# Tuning a nanobody against a Leptospira protein

The target is a Leptospira protein containing a dinitrogenase iron-molybdenum cofactor biosynthesis domain, and the sequence used here may cover just one domain. The binding site combines several strands, a helical stretch and nearby loops, including both ends of the chain.

Target sequence: MPILVTIRPRHKINTKELQLFIKTENLTNISISKFQILFFAIDQQKQILIPEDRKTPELICSIEKKIQPNVIIKCHVGPFTYTNLWSSIQIQSISFTTEDQIRHVISEADLDDVTVWL

The starting binder is a nanobody (VHH) of 119 residues: QVKLQESGGGLVQPGESLTLSCAVSVRIDNSYSMGWYRQAPGKQREMVASIRRSGRIIYLDSVKGRFTVSRDNTKNTVKLQMNSLKPEDTAIYYCNAGDWEGLPNQQYWGQGTQVTVSS

Modelled complex:
Amino acid sequence: MPILVTIRPRHKINTKELQLFIKTENLTNISISKFQILFFAIDQQKQILIPEDRKTPELICSIEKKIQPNVIIKCHVGPFTYTNLWSSIQIQSISFTTEDQIRHVISEADLDDVTVWL
Amino acid sequence: QVKLQESGGGLVQPGESLTLSCAVSVRIDNSYSMGWYRQAPGKQREMVASIRRSGRIIYLDSVKGRFTVSRDNTKNTVKLQMNSLKPEDTAIYYCNAGDWEGLPNQQYWGQGTQVTVSS
């Protein structure tokens, strides 16, 4: 388990407003960098939603600086407003670079092990 | 439709133990992540212990070594053994099931059971 991502939505599902507070802990014994989480907001019909003031659906949390072992860092997504009600958040990708310069992408099968929704 | 019912909360003294139990209305298997969350007055809800679909267990740092989560798929129950309880553990404890097969982050919550550790 290289990381633990904790996601706290500010607003309840089935509303038009979305804001996420994200904590990421580096659980490895080496530095990681260029951490990125990419999400989509999904309605009850499983359609991907686009925020009113945007052209694309992607919600992104990016942390460029180095994250030392056992350090927790925070990022914030939103606020966004949608025309329709969002019912769910689909994680598209979680990725980061280790200090050996290798880019890692968390597989879909591993998403459950590395993410906790609050 | 998943329904969760907690039991086992109560008032205890520091250092004592409690076992929380959660009855689950559906067959629990590797389709759900199962766990316990808590919320103290005036505080945000936090994850206490979670059994992921892989069987991996995640604990809140402050409860590691004192709390143990387990699941019994035969009895459709999830339990939280809480040892060496501290006043800081006082909260409403909620059973939670996460369903990654349907809508991502679809979660089901119990009504909560109060745990109070007197000072």

Numbering is sequential along each chain and follows no antibody scheme. Every binding outcome here is computed from predicted structures, and nothing has been measured.

In the starting model, the binder's CDR2 loop meets the target's acidic Asp112 and Asp113. CDR3 reaches target Ser88, Gln90, Asp112 and Trp117, while the framework rests against target Arg8 and the tail from Val116 to Leu118. Each trial mutates the parent sequence, meaning the best design so far.

## The acidic helix and the strand at target Gln90

Trial 1 makes R53T and S54D in CDR2. Binder Arg53 forms a salt bridge and a backbone hydrogen bond with target Asp112, and binder Ser54 hydrogen-bonds to target Asp113. This variant of the parent sequence is predicted to be a far weaker binder and is dropped. Neither new residue holds a steady contact, and the nanobody sits differently. Removing a positive charge while adding a negative one probably suits this acidic patch poorly, though the mutations' effects cannot be separated.

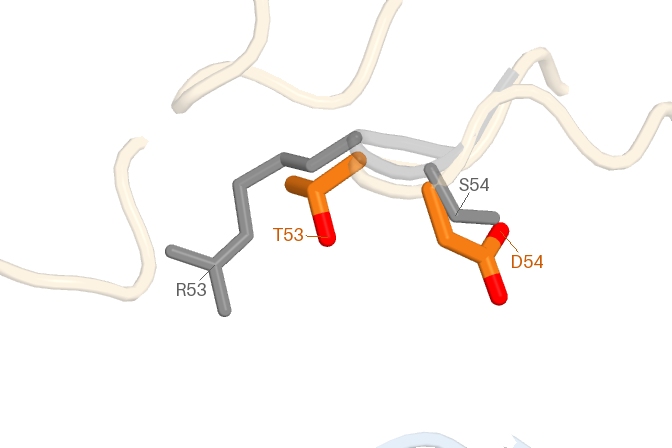
R53T and S54D, with the old binder laid onto the new pose and no target residue near enough to draw; close-ups show old side chains in gray, new ones in orange and target residues in blue. Each close-up shows one of several predicted models, with close polar atoms joined by dashes; the text counts only contacts that most of the models share.

Trial 2 makes P104Q in CDR3, where the proline rests on target Gln90 and has a backbone hydrogen bond to target Ser88. The P104Q variant probably binds more strongly, according to the model, and becomes the parent sequence. Gln104 lies against target Ile42 and Gln90. Elsewhere, binder Ser33 gains a hydrogen bond to target Asp112, binder Trp100 reaches target Ile91, and binder Glu101 forms a salt bridge with target Lys46. Replacing the rigid proline may let the whole loop settle more closely.

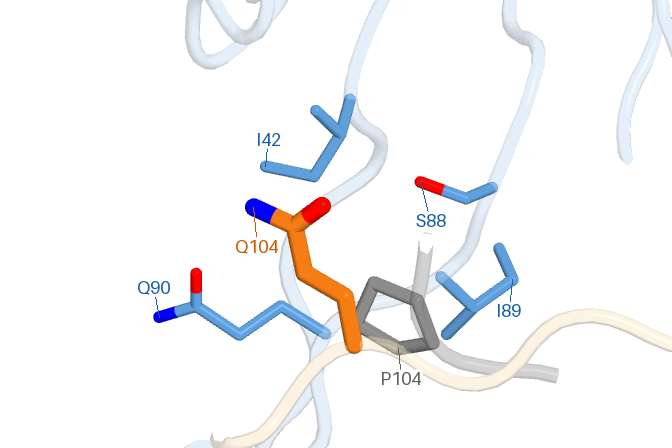
P104Q with target Ile42, Ser88, Ile89 and Gln90.

Trial 3 combines R52K, R56Y and Q106H. Binder Arg52 hydrogen-bonds to the backbone of target Asp112 and Thr115 and forms a salt bridge with that aspartate. Binder Arg56 touches target Met1, while binder Gln106 only grazes target Ile13, Ser87 and Ser88. By the model's reckoning, the variant is a stronger binder than the parent sequence, and all three mutations carry forward. Lys52 keeps the backbone bonds and touches both target aspartates, without the salt bridge. Tyr56 stays on target Met1, and His106 skims target Ser88. These modest shifts do not clearly explain the gain.

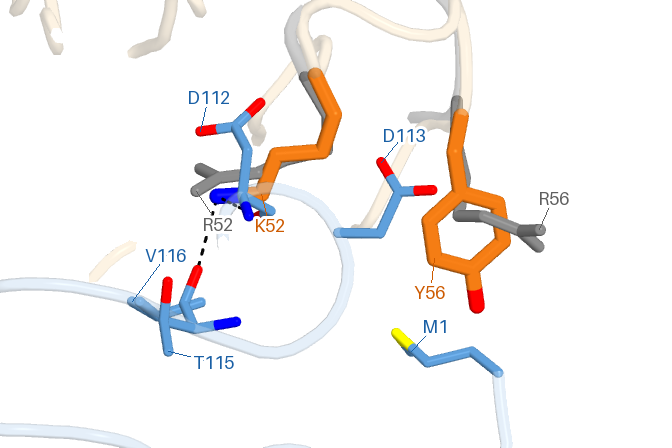
R52K and R56Y with target Met1, Asp112, Asp113 and Thr115.

Trial 4 makes S33K in CDR1 and R53Y. Both old residues engage target Asp112, the serine through a hydrogen bond and the arginine through a salt bridge and a backbone bond. In the prediction, the variant looks like a far worse binder than the parent sequence, which stays. The model cannot place it reliably, so its contacts are unknown. Lysine may be too long for the serine's spot, and tyrosine cannot replace the arginine's charge.

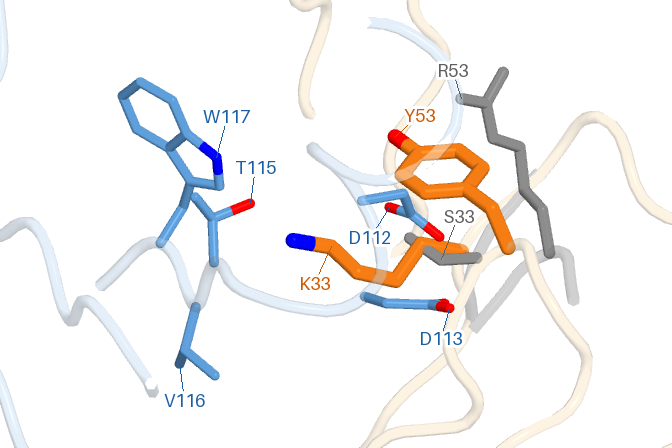
S33K and R53Y laid onto the parent's pose, with target Asp112, Asp113, Thr115 and Trp117.

Trial 5 pairs Y56L with Q104T. Binder Tyr56 rests on target Met1, and binder Gln104 contacts target Ile42 and Gln90 while hydrogen-bonding to target Ser88. With these mutations, the nanobody is expected to bind more readily, and both enter the parent sequence. Leu56 touches target Met1 and Asp113, Thr104 hydrogen-bonds to target Gln90, and binder Trp100 gains contact with target Trp117. The compact threonine may seat CDR3 better, but the leucine could also contribute.

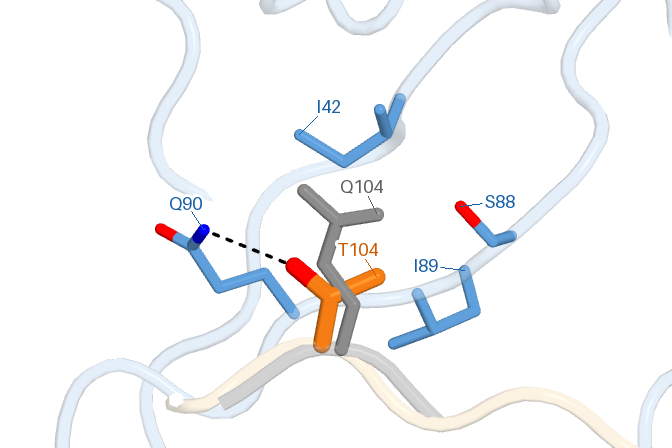
Q104T with target Ile42, Ser88, Ile89 and Gln90.

## Along the CDR3 loop

Trial 6 makes E101T, changing the glutamate that pairs with target Lys46. As a variant of the parent sequence, E101T is a weaker predicted binder and is set aside. Thr101 has no lasting contact, and binder Trp100 loses target Ile91 and Trp117, although binder His106 now leans on target Ser88. The salt bridge may both attract the target and steady the neighboring tryptophan.

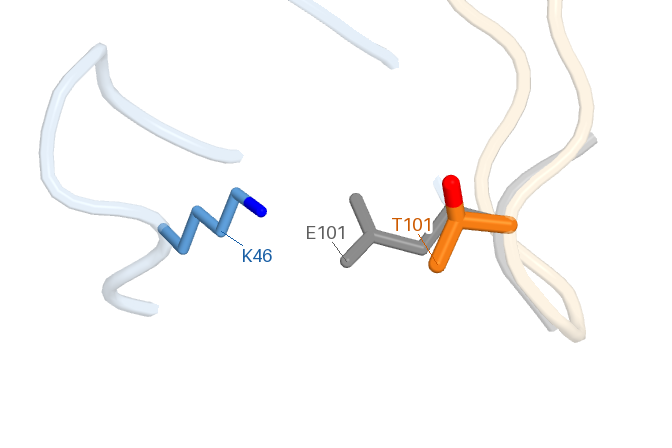
E101T with target Lys46.

Trial 7 makes N105M. Binder Asn105 pairs backbone to backbone with target Ile89 and lies against target Trp117. The N105M variant probably binds about as strongly, by the computation, so the parent sequence is retained. Methionine preserves both interactions. A main-chain hydrogen bond needs no particular side-chain group, which likely explains the tolerance.

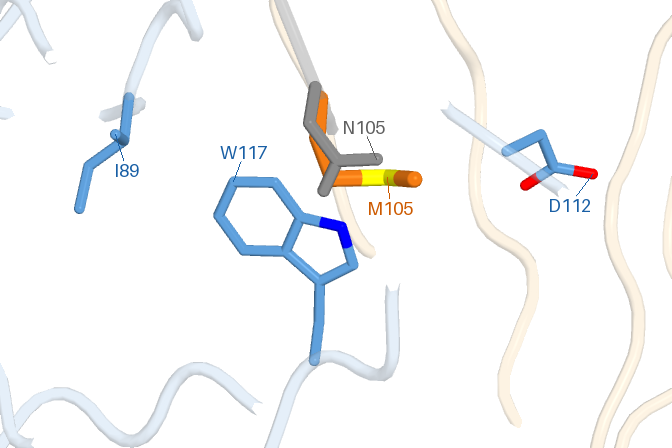
N105M with target Ile89, Asp112 and Trp117.

Trial 8 introduces G102F and L103E. Binder Gly102 scarcely reaches target Glu108, while binder Leu103 contacts target Gln90 and Glu108 and shares a main-chain hydrogen bond with target Ile91. The model rates this variant a far weaker binder than the parent sequence, and it is discarded. Phe102 presses on target Glu108, and Glu103 keeps the leucine's contacts while also lying against target Ile91 and Leu111. Binder Trp100 loses target Ile91. Repulsion between the glutamates, or the loss of glycine's flexibility, could outweigh the added contact.

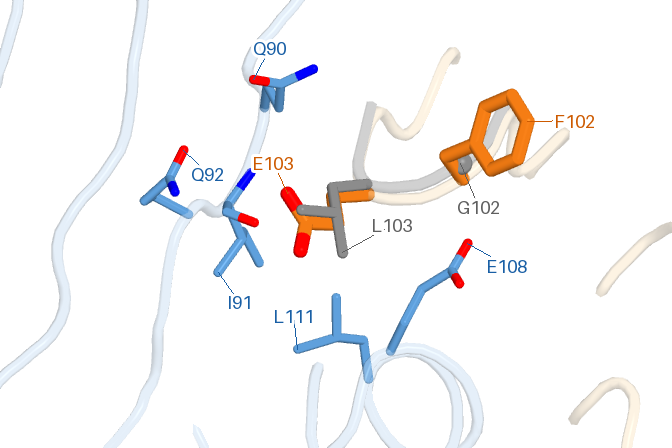
G102F and L103E with target Gln90, Ile91, Glu108 and Leu111.

Trial 9 makes L103M alone, changing the same leucine beside target Gln90 and Glu108. The modelled variant looks like neither a better nor a worse binder than the parent sequence, so leucine stays. Met103 keeps the main-chain bond and touches target Ile91, Gln92, Glu108 and Leu111. Another nonpolar side chain of similar size seems to do the same job, with no benefit from its wider reach.

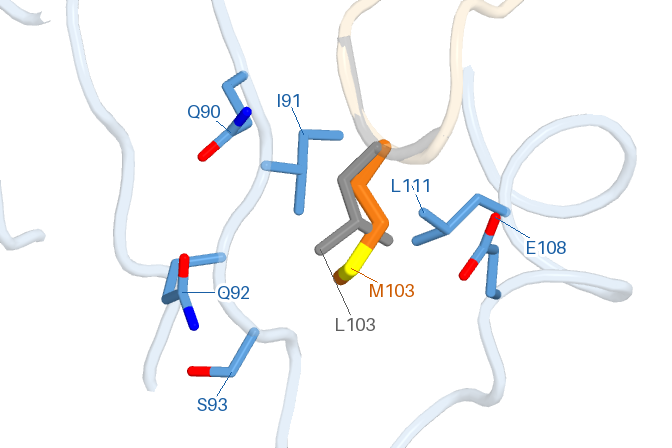
L103M with target Gln90, Ile91, Gln92, Glu108 and Leu111.

Trial 10 makes W100R. Binder Trp100 nestles among target Ile91, Leu111, Asp112 and Trp117, and hydrogen-bonds to the aspartate. The nanobody is now predicted to bind far less readily, and the mutation is rejected. Arg100 only brushes those residues and target Thr115, and binder Leu56 loses target Met1. Even with an aspartate nearby, positive charge apparently cannot substitute for a broad ring against this largely nonpolar surface.

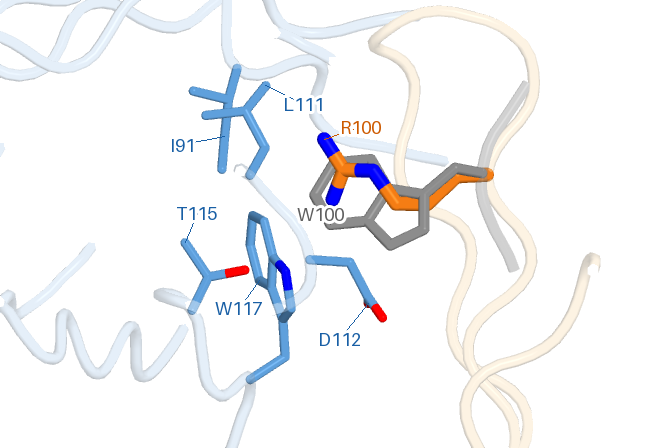
W100R with target Ile91, Leu111, Asp112, Thr115 and Trp117.

Trial 11 makes T104N, changing the threonine that hydrogen-bonds to target Gln90. This variant of the parent sequence is computed to be a weaker binder, so threonine remains. Asn104 makes the same bond, yet binder Trp100 parts from target Ile91 and Trp117. Position 104 may therefore matter partly through how it shapes the loop.

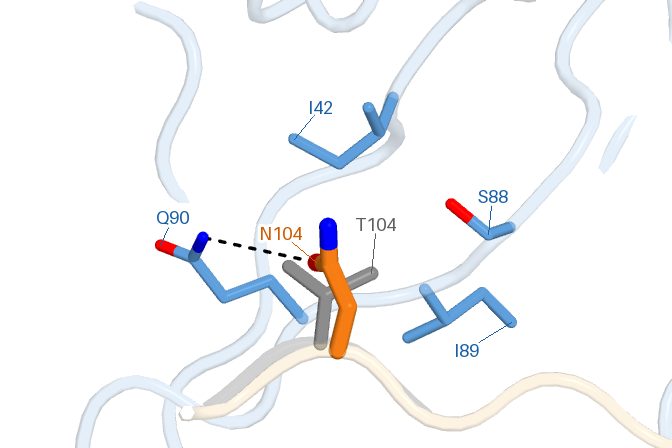
T104N with target Ile42, Ser88, Ile89 and Gln90.

## The loops around target Asp112 and Trp117

Trial 12 combines L56R, E101V and N105S. Binder Leu56 touches target Met1 and Asp113, binder Glu101 pairs with target Lys46, and binder Asn105 engages target Ile89 and Trp117. The variant probably binds less strongly, on the model's evidence, and is not kept. Arg56 forms a salt bridge with target Asp113 but leaves Met1, and Ser105 adds a hydrogen bond to target Trp117. Val101 finds no steady partner, and binder Trp100 loses target Trp117. The resemblance to E101T suggests that losing the glutamate contributes.

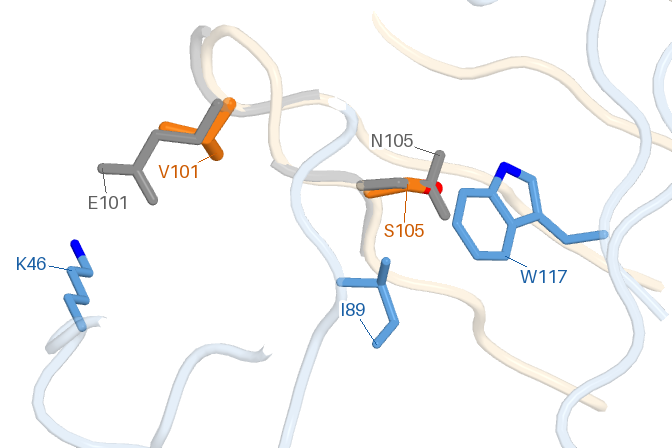
E101V and N105S with target Lys46, Ile89 and Trp117.

Trial 13 makes S33D and K52I. Binder Ser33 hydrogen-bonds to target Asp112, and binder Lys52 to the backbone of target Asp112 and Thr115. By the model's reckoning, the variant is a much weaker binder than the parent sequence, which stands. No dependable arrangement of the complex emerges. Plausibly, the new aspartate repels the acidic helix, while isoleucine's side chain cannot donate the lysine's hydrogen bonds.

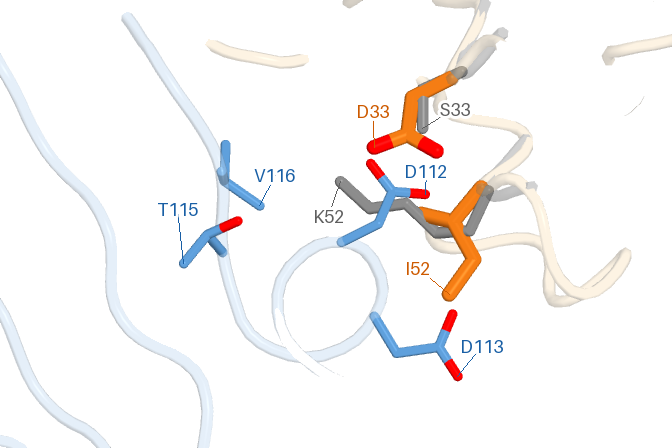
S33D and K52I laid onto the parent's pose, with target Asp112, Asp113, Thr115 and Val116.

Trial 14 brings together W100H, E101Y and N105V. The binder's tryptophan spans target Ile91, Leu111, Asp112 and Trp117, its glutamate pairs with target Lys46, and its asparagine bonds to target Ile89. The predicted variant looks like a far worse binder than the parent sequence and is dropped. His100 holds only target Asp112, Tyr101 hardly meets target Lys46, and Val105 just skims target Ser88 and Ile89. Histidine keeps the hydrogen bond but seems too small to cover the nonpolar surface, and the other losses may add to the cost.

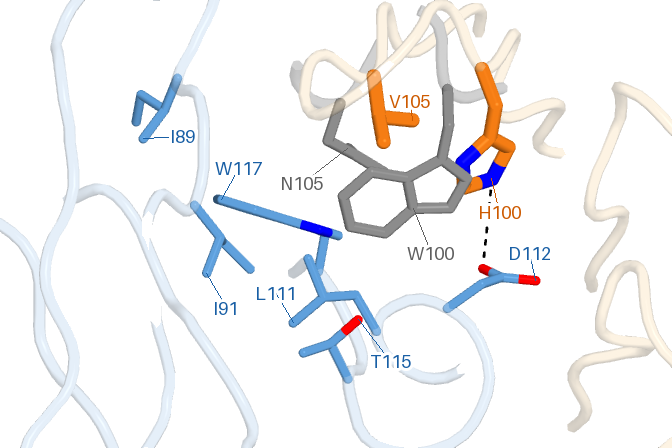
W100H and N105V with target Ile89, Ile91, Leu111, Asp112 and Trp117.

Trial 15 makes W100I, L103S and N105Y. Alongside the tryptophan's contacts just described, binder Leu103 and Asn105 pair with the backbone of target Ile91 and Ile89, respectively. So mutated, the nanobody is expected to bind far less readily, and the parent sequence is unchanged. The main-chain pairing survives, and Ser103 adds a backbone hydrogen bond to target Glu108. However, Ile100 touches only target Asp112, binder Lys52 loses target Asp113, and binder Gln107 loses target Trp117. Backbone pairing appears insufficient without the surrounding side-chain packing.

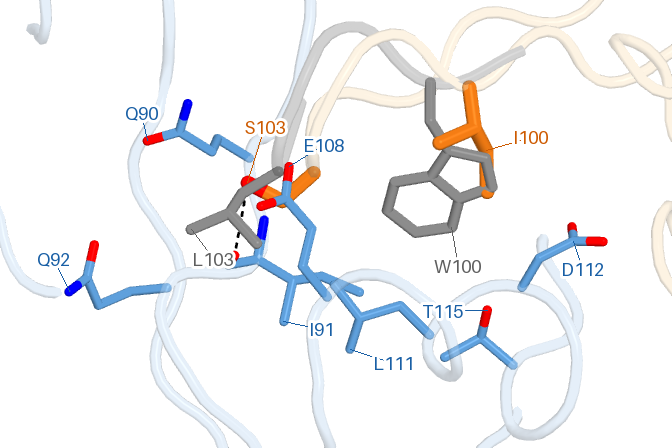
W100I and L103S with target Gln90, Ile91, Glu108, Leu111 and Asp112.

Trial 16 pairs W100N with N105L. Both old residues touch target Trp117, with the tryptophan extending to the helix and the asparagine bonded to target Ile89. As a variant of the parent sequence, this is a far weaker binder in the model and goes no further. Asn100 has no stable contact, and Leu105 retains only target Trp117. Binder Glu101 loses its salt bridge, and binder Leu103 lets go of target Ile91 and Glu108. Binder Ile58 meets target Leu4, while binder Asp61 approaches the like-charged target Glu25. Since methionine is tolerated at 105, the missing tryptophan is the likelier cause, though it is not isolated here.

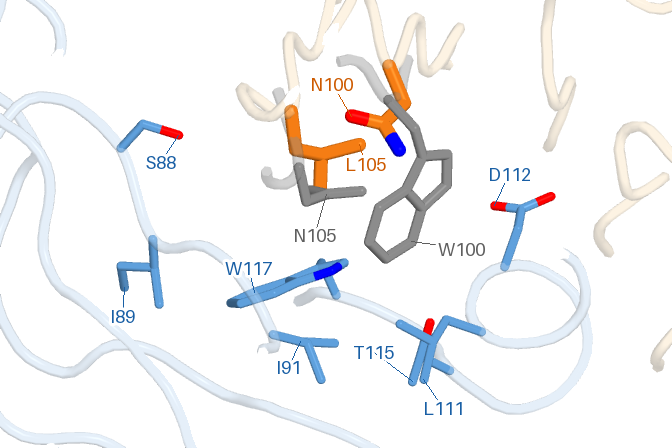
W100N and N105L with target Ile89, Ile91, Leu111, Asp112 and Trp117.

Trial 17 combines S33Y, R53Q and L56E. Binder Ser33 and Arg53 engage target Asp112, and binder Leu56 lies against target Met1 and Asp113. The variant probably binds much less strongly, as modelled, and is not adopted. Its placement is too uncertain to read contacts from. Crowding at 33, lost positive charge at 53 and a new acid near target Asp113 could each contribute.

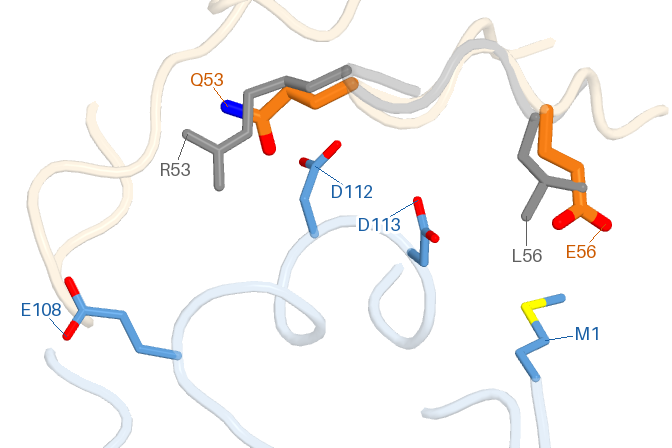
R53Q and L56E laid onto the parent's pose, with target Met1, Glu108, Asp112 and Asp113.

## The interface as a whole

The best design comes from trial 5 and differs from the start by R52K, R56L, P104T and Q106H. It is predicted to bind far better than the starting nanobody, with a confidently modelled interface.

Final sequence: QVKLQESGGGLVQPGESLTLSCAVSVRIDNSYSMGWYRQAPGKQREMVASIKRSGLIIYLDSVKGRFTVSRDNTKNTVKLQMNSLKPEDTAIYYCNAGDWEGLTNHQYWGQGTQVTVSS

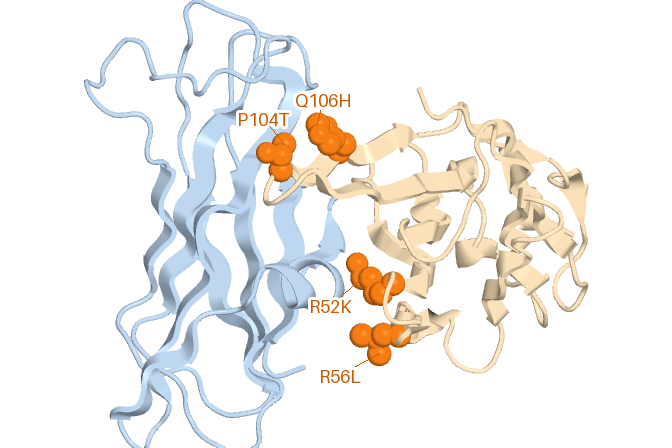
The whole final complex, with the target in pale blue, the binder in pale orange and side chains that differ from the start as orange spheres.

The predictions favor a large aromatic residue at binder position 100, where tryptophan covers target Ile91, Leu111 and Trp117 and bonds to target Asp112. Every variant lacking it fares far worse, although only arginine is tested alone. Nearby, they favor an acid at binder 101 for target Lys46 and a compact, polar threonine at 104 for target Gln90. Binder positions 103 and 105 pair with the target's strand through their backbones, and each accepts methionine.

At the acidic helix, the favored binder offers hydrogen-bond donors and positive charge through Ser33, Lys52, Arg53 and Ser54, with nonpolar Leu56 against target Met1. These preferences all rest on combined mutations. The framework contacts with target Arg8 and the tail persist but are untested.

The predictions argue against adding acids near target Glu108, Asp112 or Asp113, putting bulky residues at binder 33, removing the charge at binder 53 or 101, or keeping proline at 104. They also argue against buying extra contacts at the expense of binder Trp100's fit.